# Designing a nanobody against YdiV

Our target is the bacterial anti-FlhC(2)FlhD(4) factor YdiV.

Target sequence: MTLPLSVNLSALQLMHPGMVSELLELLNRYRIQSGTLILEVTESRRIDDPHAAVAILRPLRNAGVRIALDDFGMGYAGLRQLQHMKSLPVDILKIDKMFVDGLPDDHSMVTAIILMARSLNLQLIAEGVENEAQRAWLEQAGLTWRKASVCSPRSRGYL

Starting nanobody, numbered sequentially along the chain: EVQLLESGGGLVQPGGSLRLSCAASGRTISTYNMGWFRQAPGKGREFVATILAGNGRTYYGDSVKGRFTISRDNSKNTAYLQMNSLRAEDTAVYYCAALTDPFFGIADEEYYDYWGQGTQVTVSS

Predicted complex (target, then binder):
């Protein structure tokens, strides 16, 4: 049986009864090496209660799952989300493809996200890189990047 | 562009300790996940430990958890592996490695972008 390197779940799906315990059981059953699985949380702006979010995410992180937030932006909701992120047990912040699409000419939002991630001690990855100019800008900025066509080398059964 | 150089290996008795260093040059490693792998004679490379960039979270292979500690000092551009309570089965060449993509599996040697040449650790009476 092949397990993906990352799994996409919404904040709402994570709150569904039994989801966390089922994920923990799968990790134990297949003896997944700690740090291998990444949980990509979508719709993270729906996390209104940091204590509830911590209660959901901490057991997964304690089991060795790495947590990535997928839908962060710098708009009005982004500032409110920054306050919540200080209390969340997260590891990675994903730069939305919409901000990558404007690189290198329109880079103000990516630059702001970089500064925020540094202050929060989060790793950044830019997704949806489609051309050399975007790649070069991201590498010059010191960011890791991924091609538009692949979430990971083996994820989602494409390979 | 990044060069990694391990040091600190050697001969040690069972129960002893060693501290390995991985000095990086060419570029800062502050944004890379840094890992240690080992290879015993006639075996493939085994995951030992990783320390994440950003929050500094650490992960260990089951065979070394509780005995080994990975750390980093970004001001010296160096990663470390403190090995305590060493056993004969810890005998191997130890390699430092750097992983630039945070979405790759930290225990999969295939994804690590930069590698040191290795340092020998021998645990023998």

Every structure and binding effect here is a computational best guess, and none has been measured.

## Round 1: position 101

We begin in the binder's CDR3, with glutamate in place of Asp101. One would expect this variant to bind far more weakly than its parent, the best design so far. The aspartate rests against Thr144 in a target loop, while the variant cannot be placed reliably. The charge is unchanged, so the extra length may be the trouble.

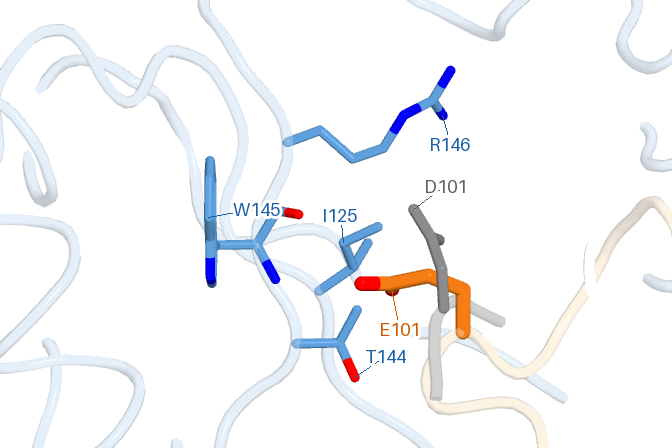
Glutamate in place of Asp101, overlaid on the parent's pose near target Thr144 and Arg146, with the old side chain gray, the new orange and the target blue. Each close-up shows one of several predicted models, with close polar atoms joined by dashes; the description keeps to bonds found in a majority of the models.

## Round 2: positions 54 and 100

With threonine in place of Gly54 and glycine in place of Thr100, we predict a far inferior binder. Gly54, in CDR2, grazes target residues Asn121, Leu122 and Gln123, and Thr100, in CDR3, hydrogen-bonds through its backbone to target Thr144. No convincing complex emerges. Crowding one loop or loosening the other could be responsible.

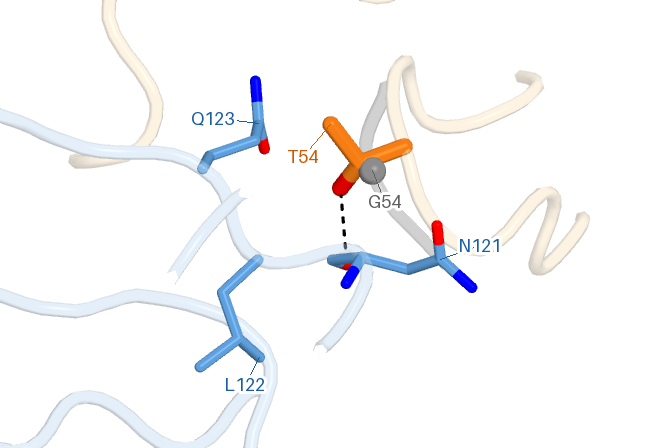
Threonine in place of Gly54, with target Asn121, Leu122 and Gln123.

## Round 3: position 59

Asparagine in place of Tyr59 is predicted to leave the nanobody about as able to bind, so we keep the parent. This CDR2 tyrosine lies across target Ser34, Gly35, Gly64 and Arg66. Asparagine reaches only Ser34 but hydrogen-bonds to it, and binder Arg57 now touches target Asp91. Those gains may offset the lost ring.

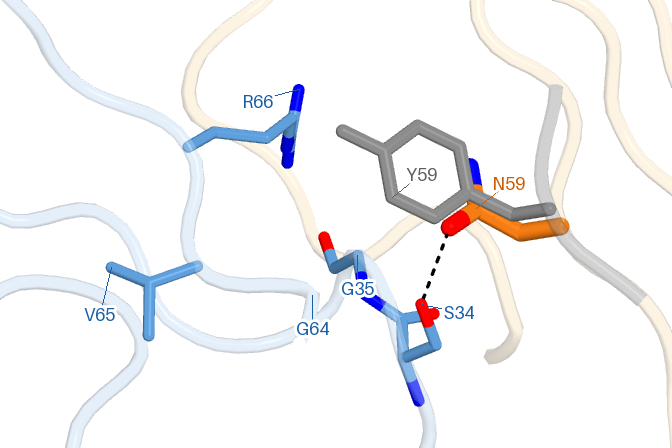
Asparagine in place of Tyr59, with target Ser34, Gly35, Gly64 and Arg66.

## Round 4: positions 57 and 104

Next come glycine in place of Arg57 and tyrosine in place of Phe104, and we would expect weaker binding. Arg57, in CDR2, leans on the target's helical Arg61 and hydrogen-bonds to its backbone, despite their like charges. Phe104, in CDR3, makes a backbone hydrogen bond to target Arg66. Glycine cannot do the arginine's job, but with two mutations and an uncertain pose we cannot assign blame.

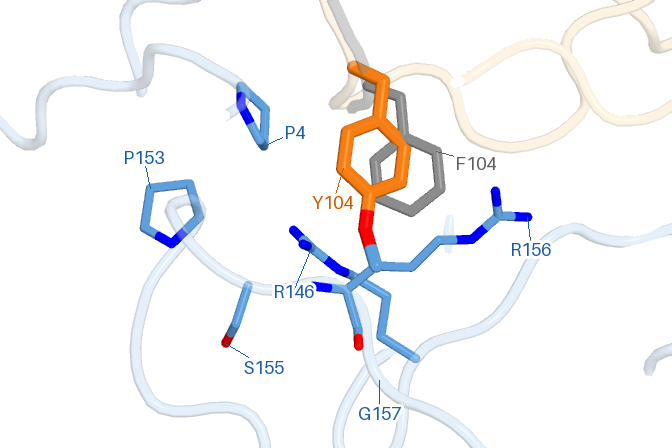
Tyrosine in place of Phe104, with target Arg146, Pro153 and Arg156.

## Round 5: position 53

With leucine in place of Ala53, the nanobody is expected to prove a much poorer binder. The CDR2 alanine sits against Gln123 on a target strand, and the leucine variant finds no dependable pose. I infer that there is room for a methyl group and little more.

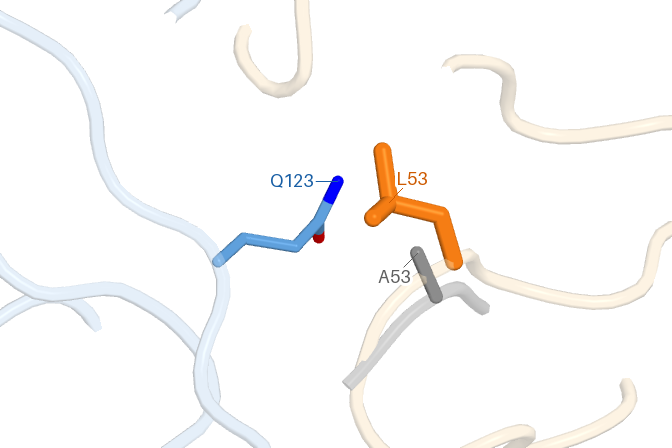
Leucine in place of Ala53, with target Gln123.

## Round 6: position 103

Tyrosine in place of Phe103 is predicted to leave binding about the same, and the parent stays. This CDR3 ring nestles among target Ile38, Ala68, Ile92 and Ile125, bordered by Glu40, Lys94 and Arg146. Tyrosine keeps all of that and adds a hydrogen bond to Glu40. Meanwhile, framework residues Phe47 and Tyr60 lose hold of target Gln33, perhaps cancelling the gain.

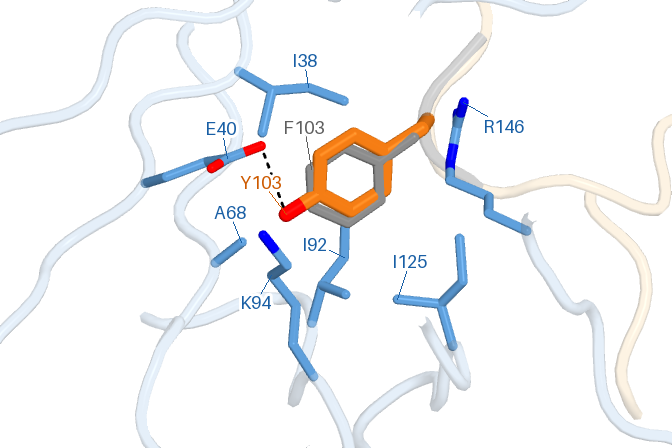
Tyrosine in place of Phe103, with target Ile38, Glu40, Ile92 and Ile125.

## Round 7: positions 54 and 105

Now take serine in place of Gly54 and histidine in place of Gly105. One would expect far weaker binding. Gly54 skims target Asn121 to Gln123, and Gly105, in CDR3, just brushes target Arg66. The variant's position is unresolved. Glycine permits close approaches and unusual backbone angles, and either site might depend on that.

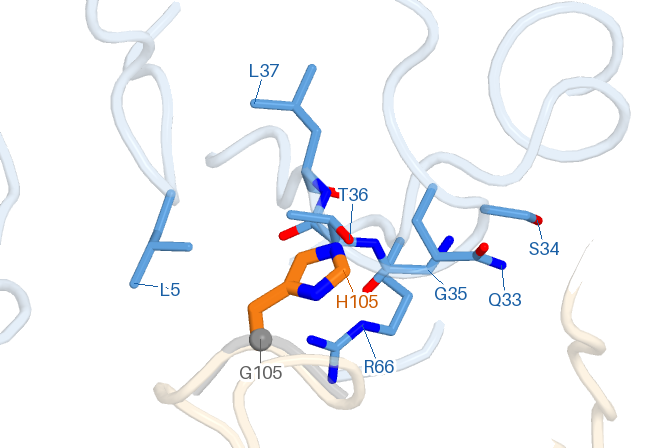
Histidine in place of Gly105, overlaid on the parent's pose near target Ser34, Gly35 and Arg66.

## Round 8: positions 33 and 106

With arginine in place of Asn33 and leucine in place of Ile106, the prediction is a greatly inferior binder. Asn33, in CDR1, hydrogen-bonds to target Gln123, while Ile106, in CDR3, covers target Gly35. Without a trustworthy pose we can only speculate: arginine may be too long, or leucine's different branching may fit badly.

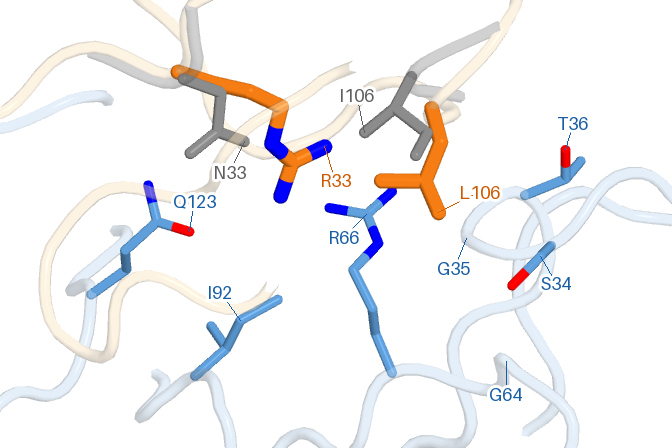
Arginine in place of Asn33 and leucine in place of Ile106, overlaid on the parent's pose near target Gly35, Arg66 and Gln123.

## Round 9: positions 103 and 110

Methionine in place of Phe103, together with aspartate in place of Glu110, is predicted to leave the nanobody much less able to bind. Phe103 fills the target's isoleucine-lined patch, whereas Glu110, also in CDR3, has no lasting contact. It is tempting to blame the lost ring, but the variant docks nowhere convincingly, and neither mutation is tested alone.

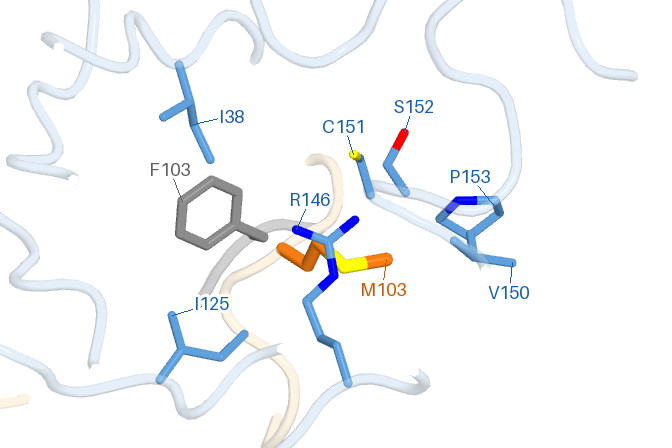
Methionine in place of Phe103, overlaid on the parent's pose near target Ile38, Ile125 and Arg146.

## Round 10: positions 53 and 102

With arginine in place of Ala53 and alanine in place of Pro102, we would expect much weaker binding. Pro102, in CDR3, sits against target Ile92, Gln123, Ile125 and Thr144, its backbone hydrogen-bonded to Arg66. Again, no reliable complex appears. Arginine may crowd target Gln123 as leucine seemed to, and removing proline could cost both packing and rigidity.

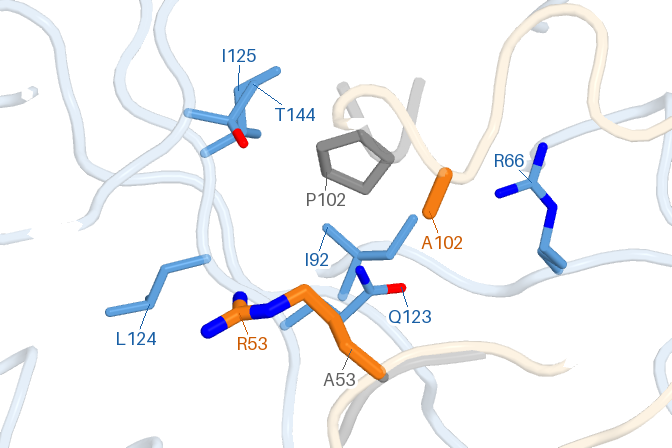
Arginine in place of Ala53 and alanine in place of Pro102, overlaid on the parent's pose near target Arg66, Ile92 and Gln123.

## Round 11: positions 100 and 111

With lysine in place of Thr100 and aspartate in place of Tyr111, we predict a superior binder, and this becomes the parent. Lysine keeps the backbone hydrogen bond to target Thr144 and also lies against that residue. At 111, in CDR3, tyrosine's hydrogen bond to target Arg154 becomes a salt bridge, joined by a backbone hydrogen bond to target Arg156. Binder Phe103 loses touch with target Arg146. Extra packing and complementary charge are both plausible explanations.

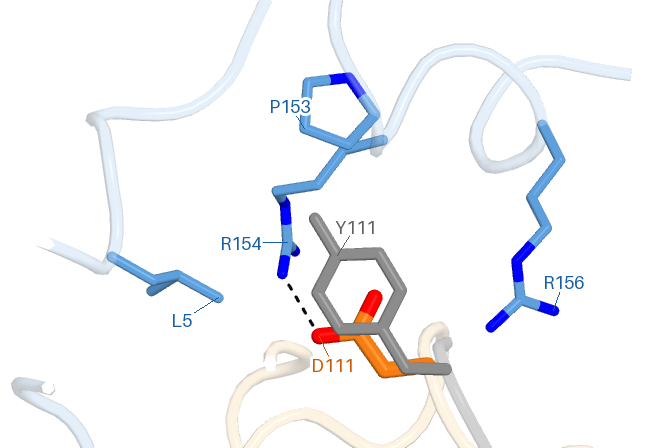
Aspartate in place of Tyr111, with target Arg154 and Arg156.

## Round 12: positions 103 and 111

Methionine in place of Phe103, with tyrosine back in place of Asp111, is predicted to leave binding roughly unchanged, so the parent stands. Methionine covers much the same patch, losing target Ser6 and gaining Arg146, which binder Phe104 now touches too. Tyrosine trades the salt bridge for packing on target Leu5 and Arg156. In this setting, neither the ring at 103 nor the charge at 111 looks indispensable, so round 9 cannot simply be blamed on methionine.

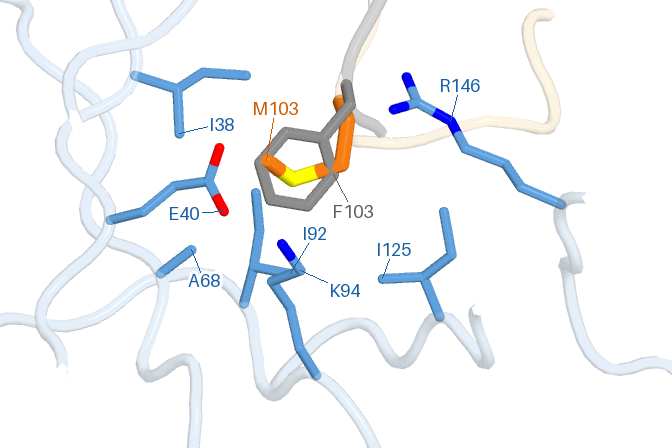
Methionine in place of Phe103, with target Ile38, Ala68, Ile92 and Ile125.

## Round 13: position 54

We return to threonine in place of Gly54, this time alone, and one would expect it to bind more weakly. Where glycine only grazed, threonine presses on target Asn121, Leu122 and Gln123 and hydrogen-bonds to the Asn121 backbone. Binder Phe103 also regains target Arg146. But the neighboring binder Asn55 loses its backbone-to-backbone bond with Asn121, suggesting that the new side chain disturbs a close fit.

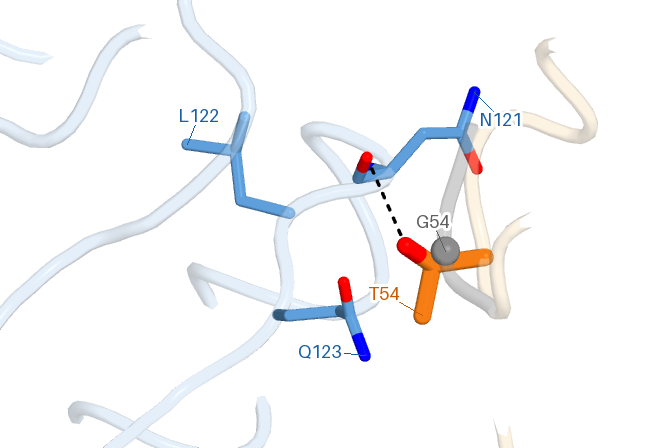
Threonine in place of Gly54, beside target Asn121, Leu122 and Gln123.

## Round 14: positions 57 and 59

With tryptophan in place of Arg57 and threonine in place of Tyr59, the design is expected to prove far inferior. In this parent, Arg57 hydrogen-bonds to the backbones of target Arg61 and Val65 and forms a salt bridge with Asp91. Tryptophan merely rests on target Gly35 and Gly64. Threonine exchanges tyrosine's broad packing for hydrogen bonds to target Gln33 and the Ser34 backbone. Since asparagine was tolerated at 59, I suspect the missing arginine, though it is not isolated.

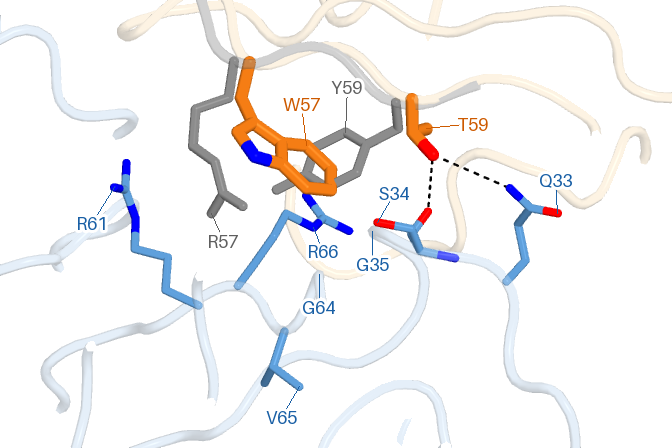
Tryptophan in place of Arg57 and threonine in place of Tyr59, with target Gln33, Ser34, Arg61 and Gly64.

## Round 15: position 104

Methionine in place of Phe104 is predicted to leave the nanobody better able to bind, and we carry it forward. The backbone hydrogen bond to target Arg66 survives, while the ring's packing on target Pro153 and Arg156 disappears. The contacts do not explain the gain, though a slimmer, more flexible side chain might let CDR3 settle more comfortably.

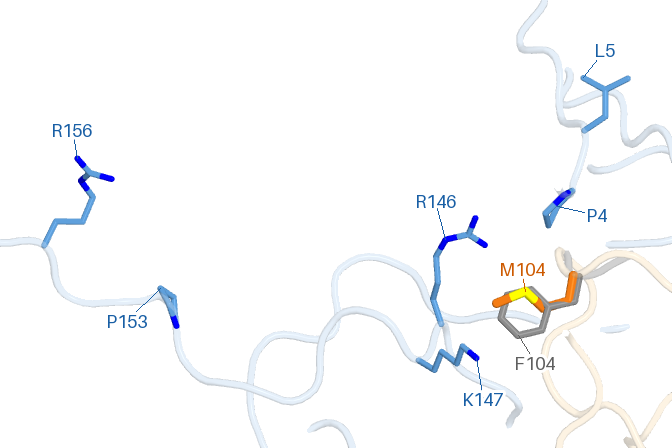
Methionine in place of Phe104, with target Arg146, Pro153 and Arg156.

## Round 16: position 27

With lysine in place of Arg27, one would expect about equally tight binding, so we keep the parent. Neither side chain at this CDR1 position holds a steady contact with the target, and the positive charge is preserved, which probably explains the indifference.

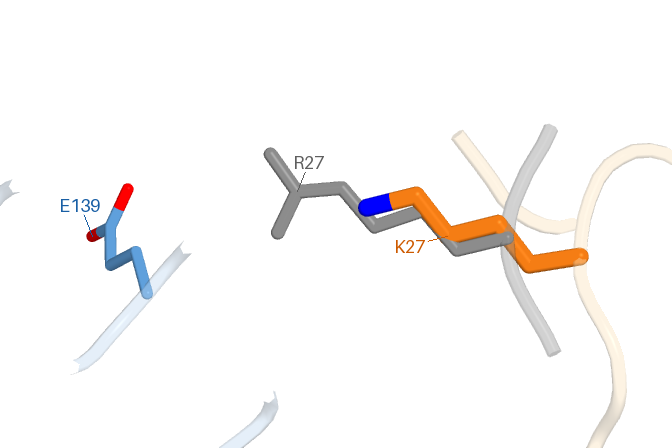
Lysine in place of Arg27, with target Glu139.

## What YdiV wants from a binder

The best design comes from round 15 and carries Lys100, Met104 and Asp111. It is predicted to bind far better than the starting nanobody, with moderate confidence in the modelled interface.

Its sequence: EVQLLESGGGLVQPGGSLRLSCAASGRTISTYNMGWFRQAPGKGREFVATILAGNGRTYYGDSVKGRFTISRDNSKNTAYLQMNSLRAEDTAVYYCAALKDPFMGIADEEDYDYWGQGTQVTVSS

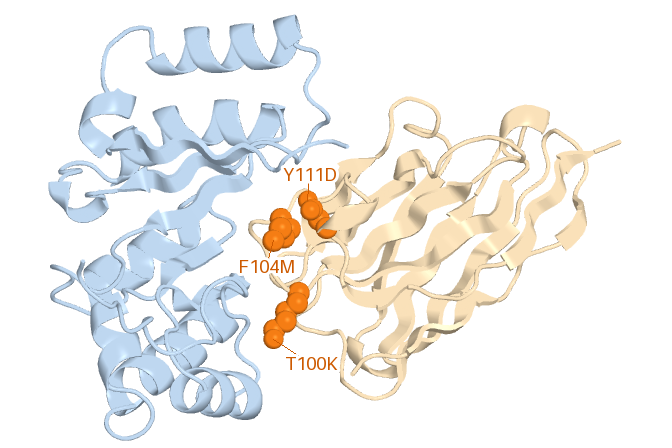
The final complex, with the target pale blue, the binder pale orange and the side chains that differ from the start as orange spheres.

In CDR3, the predictions favor Pro102 and a large, mostly hydrophobic residue at 103 against the target's Ile38, Ile92 and Ile125 patch. Phenylalanine and tyrosine both serve, and methionine does in one setting. Position 104 prefers methionine to phenylalanine, and the backbones of 102 and 104 hold target Arg66. Position 101 prefers aspartate, which ends up in a salt bridge with target Arg146. Lys100 and Asp111 help as a pair, but only the lysine keeps a steady contact in the final model, against target Thr144.

In CDR2, they favor alanine at 53 and glycine at 54, which appears to let Asn55 meet the backbone of target Asn121. Arg57 probably matters for its bonds to target Asp91 and the nearby backbone, while 59 accepts tyrosine or asparagine. Elsewhere, Asn33 meets target Gln123, Ile106 covers target Gly35, and framework Phe47 and Tyr60 hold target Gln33.

The predictions argue against added bulk at 53 and 54 and a longer acid at 101. More tentatively, since these changed only in pairs, they discourage replacing Asn33, Arg57, Pro102, Gly105 or Ile106. Against this target, preserving a close backbone fit seems to count for more than adding contacts.